Mutating an antibody Fv against a Streptomyces WXG100 protein

The target is a WXG100 family type VII secretion target from Streptomyces: MESELPDHMEELVDLQWAYDAAHDIVKRLQEELAGVEQWTDEQQVAWRDAWEDWREVGEPLEDMLEHYAETLGLDVDELRAQVEREAGHDPQPAGT

The starting Fv, numbered sequentially along each chain: VH: EVQLQQSGAELVKAGASVKLSCPASGLSITFQYMHWVKQRPEQGLEWIGRIYAKRGVTKFDPKFQGKATITADTSSNTAYLQLSSLTSEDTAVYYCARSKRRALAYWGQGTTLTVSS VL: DIQMTQSSSSFSVSLGDRVTITCKATEDLTFGLAWYQQKPGSAPRLLISGATKLQTGVPSRFSGSGSGKDYTLSITSLQTEDVATYYCQQYYSRVRTFGGGTKLEIK

Computed backbone of the complex, before any changes:
Amino acid sequence: MESELPDHMEELVDLQWAYDAAHDIVKRLQEELAGVEQWTDEQQVAWRDAWEDWREVGEPLEDMLEHYAETLGLDVDELRAQVEREAGHDPQPAGT
Amino acid sequence: EVQLQQSGAELVKAGASVKLSCPASGLSITFQYMHWVKQRPEQGLEWIGRIYAKRGVTKFDPKFQGKATITADTSSNTAYLQLSSLTSEDTAVYYCARSKRRALAYWGQGTTLTVSS
Amino acid sequence: DIQMTQSSSSFSVSLGDRVTITCKATEDLTFGLAWYQQKPGSAPRLLISGATKLQTGVPSRFSGSGSGKDYTLSITSLQTEDVATYYCQQYYSRVRTFGGGTKLEIK
Repeated sequence: MESELPDHMEELVDLQWAYDAAHDIVKRLQEELAGVEQWTDEQQVAWRDAWEDWREVGEPLEDMLEHYAETLGLDVDELRAQVEREAGHDPQPAGT
Repeated sequence: EVQLQQSGAELVKAGASVKLSCPASGLSITFQYMHWVKQRPEQGLEWIGRIYAKRGVTKFDPKFQGKATITADTSSNTAYLQLSSLTSEDTAVYYCARSKRRALAYWGQGTTLTVSS
Repeated sequence: DIQMTQSSSSFSVSLGDRVTITCKATEDLTFGLAWYQQKPGSAPRLLISGATKLQTGVPSRFSGSGSGKDYTLSITSLQTEDVATYYCQQYYSRVRTFGGGTKLEIK
């Protein structure tokens, strides 16, 4: 479980990083918009676009997790946890 | 080894349509985003759009809306770019590319399209 | 849309030079930036992703730096094979945009 990753793990970790980056954009927009009483059209578009970008990364990630779990005989939840761990989802960082 | 082996050069009359192909080998495109990039003679690179092959979901630069159509056929492992209502402004080299970590990591060799009047 | 500006369209360079190519964005990219090399008659080649991450097989004389709106590609000890056009590209936004390119030419 070091820096030597199988090809499927490398691809999954890459997608997980993209997912996390897109999620961070959604979180930043949520914080920026929290105090805004009326959103401008530009803010509405930015919010929708950030959510759509996040979803568009998440679908390939989930599809690929299911694909590799099936073809490699792995439990999908254990594979997801491993991918998240390799992407930097250590328990301590998640401690908020 | 990943290869994107694009179709050969095309000479097409103005007003017609063309469909360029990007068959892939060494990877399945099914769970991939496939991109198309335009480069006019002596000009820079322009991103056209992308497709997520499994679901057929696309995004385009707004200036290519109505000009470009991107499709993928997972059974033949091929991405396609269709250009409609061709003009001299469409004369260019067209690259397909596959992203990795959202950057364009694998590129085809390009297809030269020449639009004659 | 995010606009990308490369301040110089070309540099006259000598072998062994240190070369620095700049790229400016109209919005904060949060490291969502790549650098590509393109030689005449060939497809672009990804050199750097995430502003600083050197791709496999790219010589260590290449490096990327920067943050926010301002990014740089550096080449130390320029080699013959480094004579090419270099493009930055943002992928922070869902619509990608490239810089105009910077061409290196031998004096």

All structures and binding effects here are predictions from modelled interfaces, not measurements.

Variant 1 is heavy-chain V57T in CDR-H2. The starting design has no reliable pose, so the valine's contacts are unknown. The result is a predicted gain, and this variant becomes the reference, the design on which further mutations are made and judged. Thr57 makes no lasting contact with the target, so its contacts do not explain the gain.

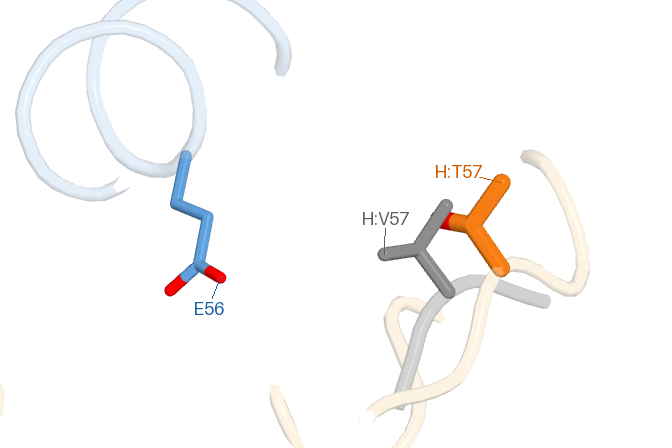
Heavy-chain V57T near target Glu56, with the old side chain gray, the new one orange and target residues blue. In every panel, a dashed line is a polar contact in that particular model; a bond that most other predictions lack is treated as absent in the text.

Variant 2 is light-chain K53S in CDR-L2, where the lysine has no steady partner on the target. Predicted binding is essentially unchanged, and the reference stays. Serine finds no partner either, suggesting that this side chain matters little.

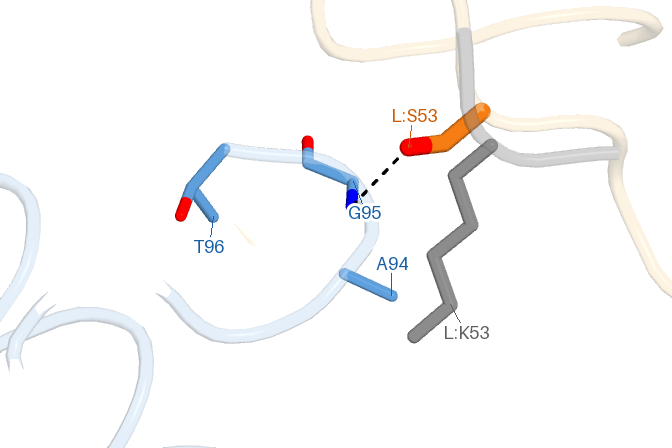
Light-chain K53S with target Ala94, Gly95 and Thr96.

Variant 3, heavy-chain R50Y, replaces a CDR-H2 arginine that forms a salt bridge with target Glu56. The prediction is about level, so arginine is retained. Tyrosine lies against Glu56 and hydrogen-bonds to it, which probably compensates for the missing charge pair.

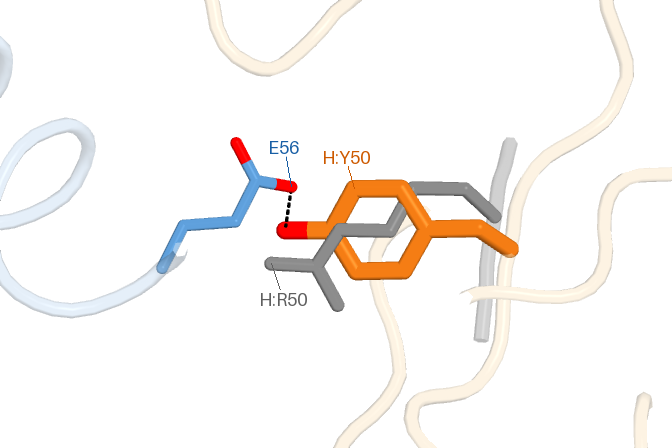
Heavy-chain R50Y beside target Glu56.

Variant 4 is heavy-chain Y33R/R50N/Y52R/R55Y. In CDR-H1, Tyr33 rests on target Glu56 and Pro60 and hydrogen-bonds to the Glu56 backbone. In CDR-H2, Arg50 pairs with target Glu56, Tyr52 touches Pro60 and hydrogen-bonds to Asp63, and Arg55 bridges Glu59 and Asp63. A large predicted loss follows, with no dependable pose. Tyrosines and arginines may need their particular arrangement on this acidic helix, though no single mutation can be blamed.

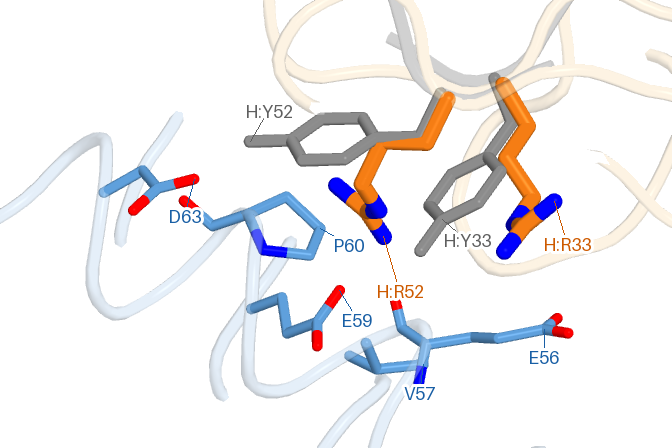
Heavy-chain Y52R/Y33R overlaid on the earlier pose, with target Glu56, Val57, Glu59, Pro60 and Asp63.

Variant 5 combines heavy-chain S99V in CDR-H3 with light-chain T30Y/F31Q/K53S in CDR-L1 and CDR-L2. Of the old residues, only Thr30 engages the target, touching and hydrogen-bonding to Arg28. The predicted gain is large, and all four mutations enter the reference. Tyr30 spreads across target Ile25, Arg28 and Leu29 and hydrogen-bonds to Glu32, while the other new residues make no steady contact. Elsewhere, heavy-chain Gln32 and Arg98 pick up a hydrogen bond and a salt bridge to target Glu11, and heavy-chain Tyr52 reaches Glu59. A ring covering a hydrophobic patch, with its hydroxyl at the polar edge, is a plausible cause, although this variant does not isolate it.

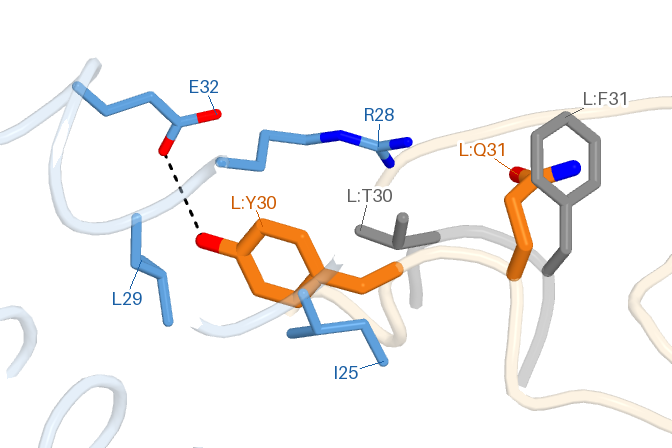
Light-chain T30Y/F31Q with target Ile25, Arg28, Leu29 and Glu32.

Variant 6 is heavy-chain Y52P. This tyrosine lies against target Glu59, Pro60 and Asp63, hydrogen-bonding to the last. The mutation brings a large predicted loss, and the Fv cannot be placed with confidence. Proline lacks both the aromatic surface and the hydroxyl, and may also distort CDR-H2.

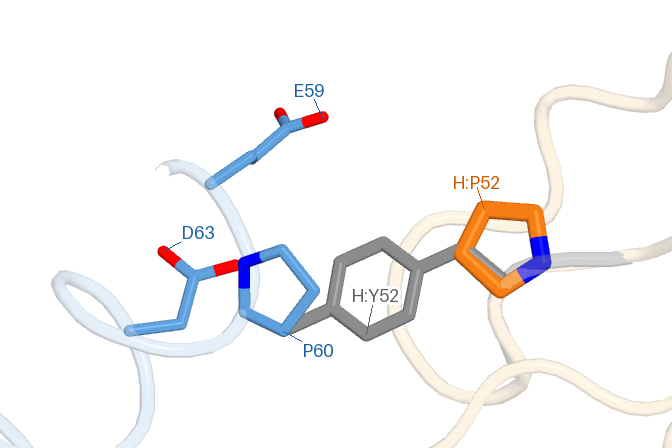
Heavy-chain Y52P overlaid on the earlier pose, with target Glu59, Pro60 and Asp63.

Variant 7 joins heavy-chain K54Y/K100R to light-chain G32S. Lys54 in CDR-H2 touches target Asp63, Lys100 in CDR-H3 touches target Asp14, and Gly32 in CDR-L1 has no stable contact. There is a predicted gain, and all three are carried forward. Arg100 adds a salt bridge to Asp14, Tyr54 stays against Asp63, and Ser32 grazes target Ile25. Light-chain Tyr30 also settles against target Glu32, and light-chain Tyr92 against Ala46 and Ala50. The charge pair and the closer light-chain fit may both contribute.

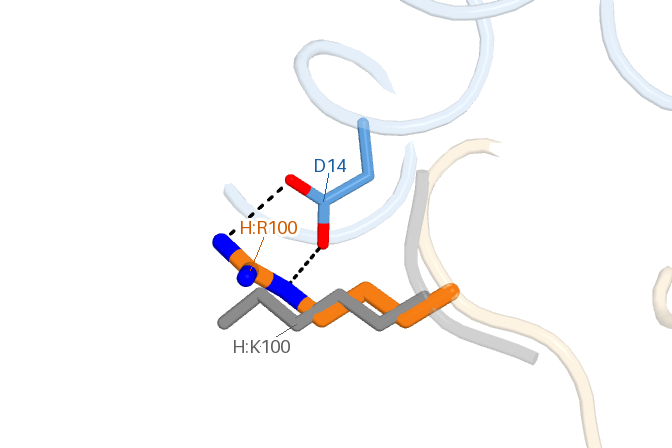
Heavy-chain K100R beside target Asp14.

Variant 8 is heavy-chain T57V with light-chain Y30T/V95A. Tyr30 covers target Ile25, Arg28, Leu29 and Glu32, whereas Thr57 and the CDR-L3 residue Val95 have no steady contacts. The outcome is a large predicted loss. Thr30 only brushes Ile25 and Arg28, and the other new residues remain unengaged. Heavy-chain Arg101 loses its salt bridge to target Asp14, and heavy-chain Tyr52 leaves Glu59. The missing ring is the likeliest cause among the three changes.

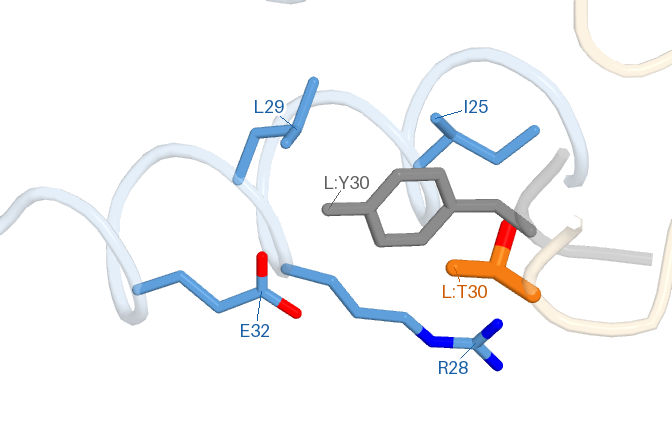
Light-chain Y30T with target Ile25, Arg28, Leu29 and Glu32.

Variant 9 makes light-chain Y30T alone, at the same patch from target Ile25 to Glu32. Again the predicted loss is large. Threonine scarcely reaches Ile25, the pose moves, and light-chain Tyr92 loses target Ala46 and Asp49. This isolates the importance of Tyr30: threonine seems too short to span the patch and hold the light chain in place.

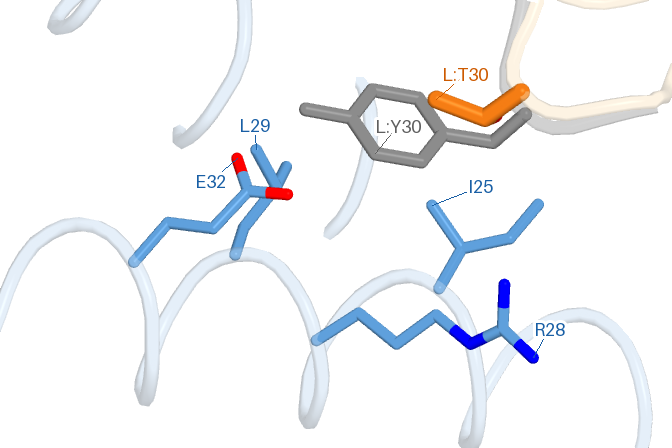
The single light-chain mutation Y30T with target Ile25, Arg28, Leu29 and Glu32.

Variant 10 is heavy-chain R100K with light-chain Y30I/S93G. Arg100 pairs with target Asp14, Tyr30 covers its patch, and Ser93 in CDR-L3 grazes target Asp49. This gives a predicted loss. Lys100 keeps the salt bridge and Gly93 the faint contact, while Ile30 holds target Ile25, Arg28 and Leu29 but misses Glu32. Light-chain Arg94 leaves target Glu56 for the like-charged Arg48, and heavy-chain Lys59 pairs with Glu56 instead. Isoleucine appears to do only part of tyrosine's job, and repulsion may add to the cost.

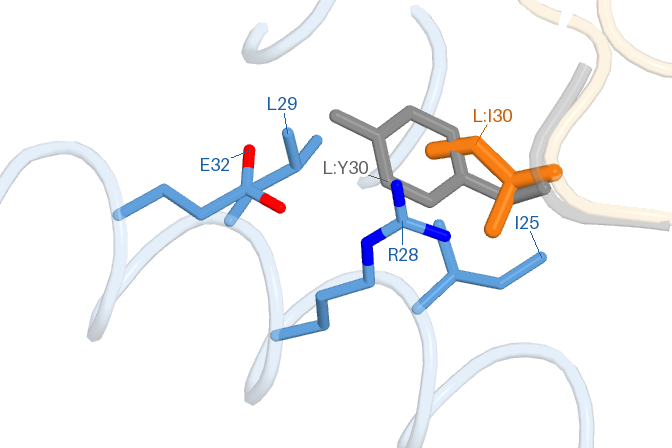
Light-chain Y30I with target Ile25, Arg28, Leu29 and Glu32.

Variant 11 carries heavy-chain R100K and light-chain Y30T/T52S/S93G. Thr52 in CDR-L2 has no regular partner; the others meet target Asp14, the Ile25 patch and Asp49 as before. A large loss is predicted. The pose shifts, none of the new residues holds a contact, and light-chain Tyr92 and heavy-chain Arg102 come away from target Ala46 and Ala18, respectively. Y30T could account for this, given its effect alone.

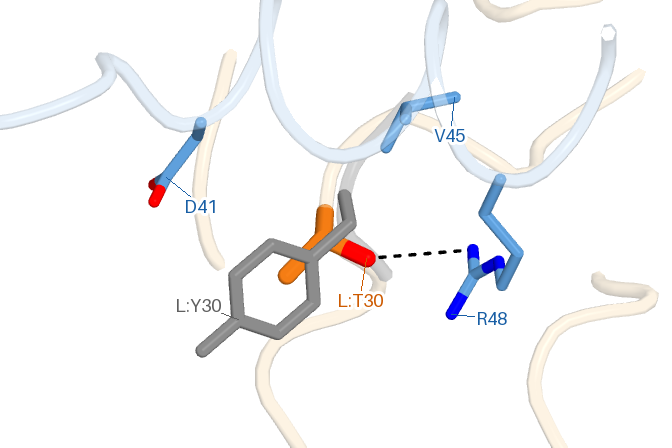
Light-chain Y30T with the old binder overlaid on the new pose, near target Asp41, Val45 and Arg48.

Variant 12 is heavy-chain F31N/Q32Y/A53L plus light-chain Y30I. In CDR-H1, Phe31 lies on target Asp63, Met64 and His67, and Gln32 hydrogen-bonds to target Glu11. Ala53 in CDR-H2 is unengaged, and Tyr30 sits on the Ile25 patch. The set produces a large predicted loss and no trustworthy pose. Removing aromatic packing from both chains at once may be responsible, but there are no contacts to confirm it.

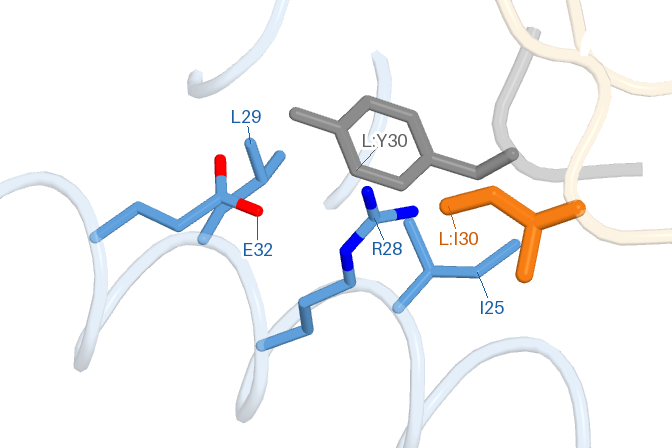
Light-chain Y30I shown with target Ile25, Arg28, Leu29 and Glu32.

Variant 13, light-chain L54V, shortens a CDR-L2 leucine that just reaches target Ala94. Predicted binding holds about steady, and the reference is kept. Valine drops the contact, suggesting that this brush with the target's tail contributes little.

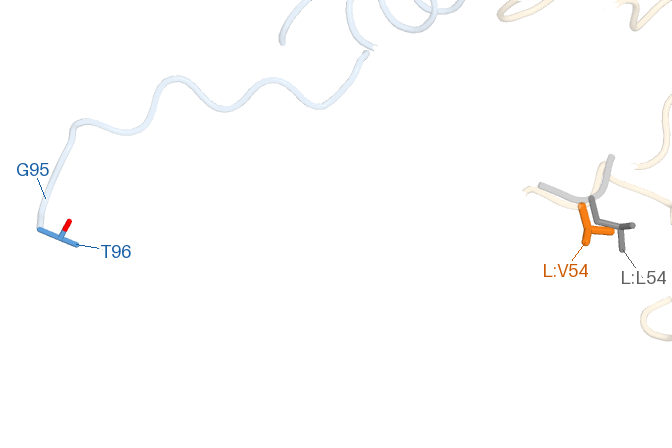
Light-chain L54V near target Gly95 and Thr96.

Variant 14 is heavy-chain F31L/Y33P with light-chain Y92T. Phe31 meets target Asp63, Met64 and His67, and Tyr33 meets Glu56 and Pro60. Tyr92 in CDR-L3 nestles among target Ile25, Ala46, Asp49 and Ala50, hydrogen-bonding to the Ala46 backbone. The predicted loss is large, and no convincing pose emerges. Smaller side chains probably cannot cover these helical surfaces, and proline may reshape CDR-H1, but the effects cannot be separated.

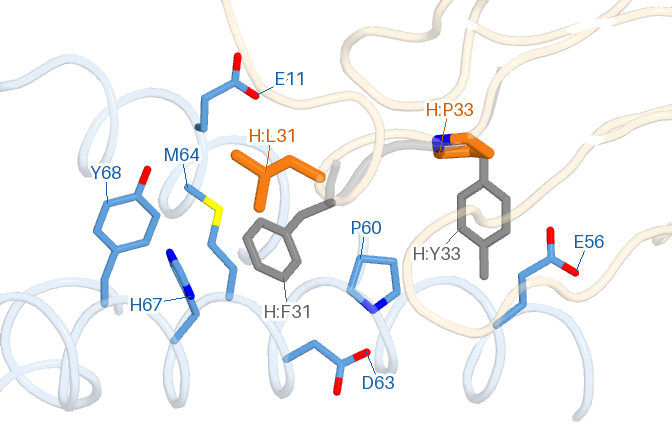
Heavy-chain F31L/Y33P overlaid on the earlier pose, with target residues including Glu56, Pro60, Asp63, Met64 and His67.

Variant 15 pairs heavy-chain F31I with light-chain Y30F/S53L/L54G. Phe31 and Tyr30 occupy their patches around target Met64 and Ile25, while Ser53 and Leu54 skim target Gln92 and Ala94. The variant shows a large predicted loss. Ile31 touches target Glu11 and Met64 but gives up Asp63 and His67; Phe30 keeps Ile25 and Leu29 but gives up Arg28 and Glu32. The faint CDR-L2 contacts vanish, as does the bridge from heavy-chain Arg101 to target Asp14. Both the Phe31 ring and the Tyr30 hydroxyl may matter, though neither is tested alone.

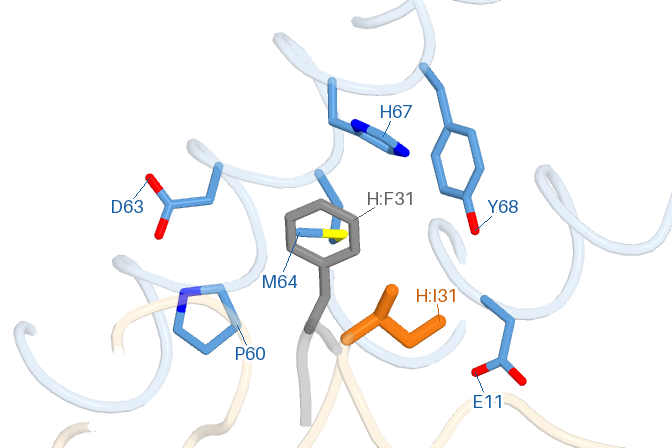
Heavy-chain F31I with target Glu11, Pro60, Asp63, Met64, His67 and Tyr68.

Variant 16 is light-chain Y92F, at the tyrosine that touches target Ile25, Ala46, Asp49 and Ala50 and hydrogen-bonds to the Ala46 backbone. Neither a clear gain nor a loss is predicted, so tyrosine stays. Phenylalanine loses the hydrogen bond and Ile25 but preserves the remaining packing, implying that the ring matters more here than the hydroxyl.

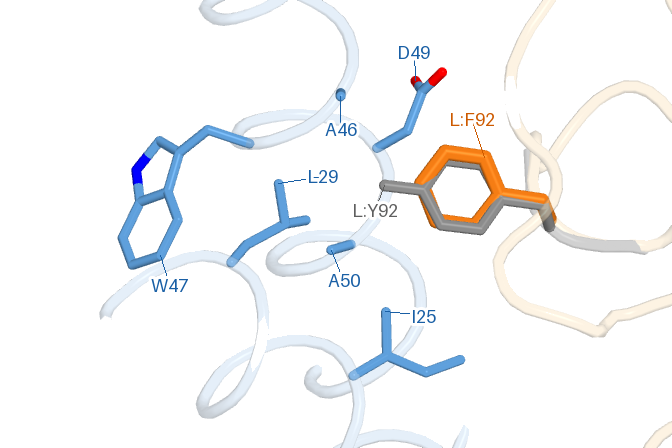
Light-chain Y92F with target Ile25, Leu29, Ala46, Trp47, Asp49 and Ala50.

Variant 17 is heavy-chain F31Y/R100Y with light-chain Y92L. The old residues contact the target's Met64 patch, Asp14 and the surface around Ala46, respectively. A predicted loss results. Tyr31 retains the phenylalanine's contacts, Tyr100 trades the salt bridge for a hydrogen bond, and Leu92 touches only target Ile25. Heavy-chain Gln32 also loses target Glu11. Reduced light-chain packing and the missing charge are both plausible causes.

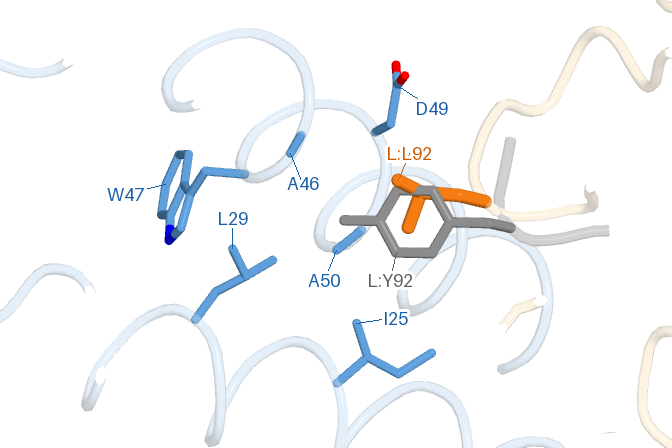
Light-chain Y92L with target Ile25, Leu29, Ala46, Trp47, Asp49 and Ala50.

Variant 18 is heavy-chain Y33W/R98Y/R102Q. Tyr33 engages target Glu56 and Pro60; in CDR-H3, Arg98 pairs with target Glu11, and Arg102 pairs with Asp53 while touching Ala18. Together the mutations give a predicted loss. Trp33 keeps only its packing against Glu56, Tyr98 hardly reaches Glu11, and Gln102 moves to target Val57. Heavy-chain Gln32 and Arg101 also lose target Glu11 and Asp14. Removing positive charge opposite an acidic surface probably hurts, although the bulkier tryptophan may share the blame.

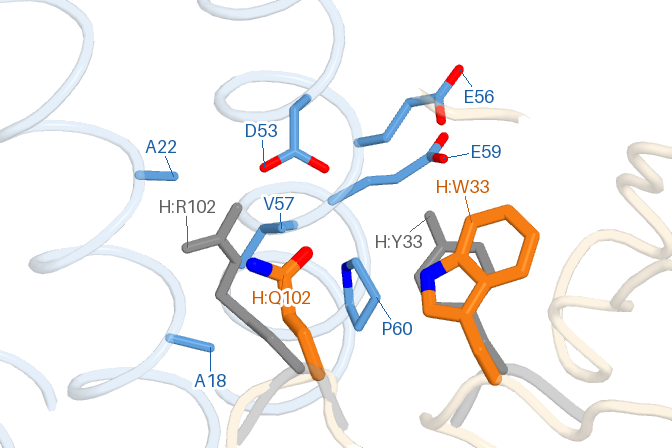
Heavy-chain R102Q/Y33W with target residues including Ala18, Asp53, Glu56, Val57 and Pro60.

The best design overall is variant 7, a large predicted gain over the start, with a confidently modelled interface. It carries heavy-chain K54Y/V57T/S99V/K100R and light-chain T30Y/F31Q/G32S/K53S.

Its sequence is: VH: EVQLQQSGAELVKAGASVKLSCPASGLSITFQYMHWVKQRPEQGLEWIGRIYAYRGTTKFDPKFQGKATITADTSSNTAYLQLSSLTSEDTAVYYCARVRRRALAYWGQGTTLTVSS VL: DIQMTQSSSSFSVSLGDRVTITCKATEDLYQSLAWYQQKPGSAPRLLISGATSLQTGVPSRFSGSGSGKDYTLSITSLQTEDVATYYCQQYYSRVRTFGGGTKLEIK

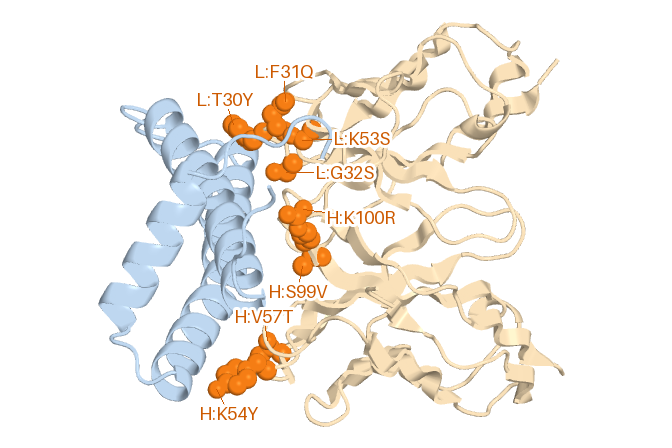
The final complex, with the target pale blue, the binder pale orange and side chains that differ from the start as orange spheres.

The predictions favor a binder that lays aromatic rings on this target's helices and meets its acidic residues with positive charge. The clearest preference is tyrosine at light-chain 30, covering target Ile25, Arg28 and Leu29 and hydrogen-bonding to Glu32. Light-chain 92 accepts tyrosine or phenylalanine against target Ala46, Asp49 and Ala50. Heavy-chain Phe31, Tyr33 and Tyr52 cover the target helix from Glu56 to His67, although only Tyr52 is tested alone.

For charge, the favored design uses heavy-chain arginines at 98, 100, 101 and 102 to reach target Glu11, Asp14, Asp90 and Asp53, with support coming from combined mutations. Heavy-chain Arg50 and Arg55 and light-chain Arg94 meet target Glu56, Glu59 and Asp63, and a hydrogen-bonding tyrosine serves about equally at heavy-chain 50. Light-chain 53 and 54 tolerate the single changes tried. The predictions disfavor threonine at light-chain 30, proline at heavy-chain 52, and combinations that strip away interface rings or CDR-H3 charge.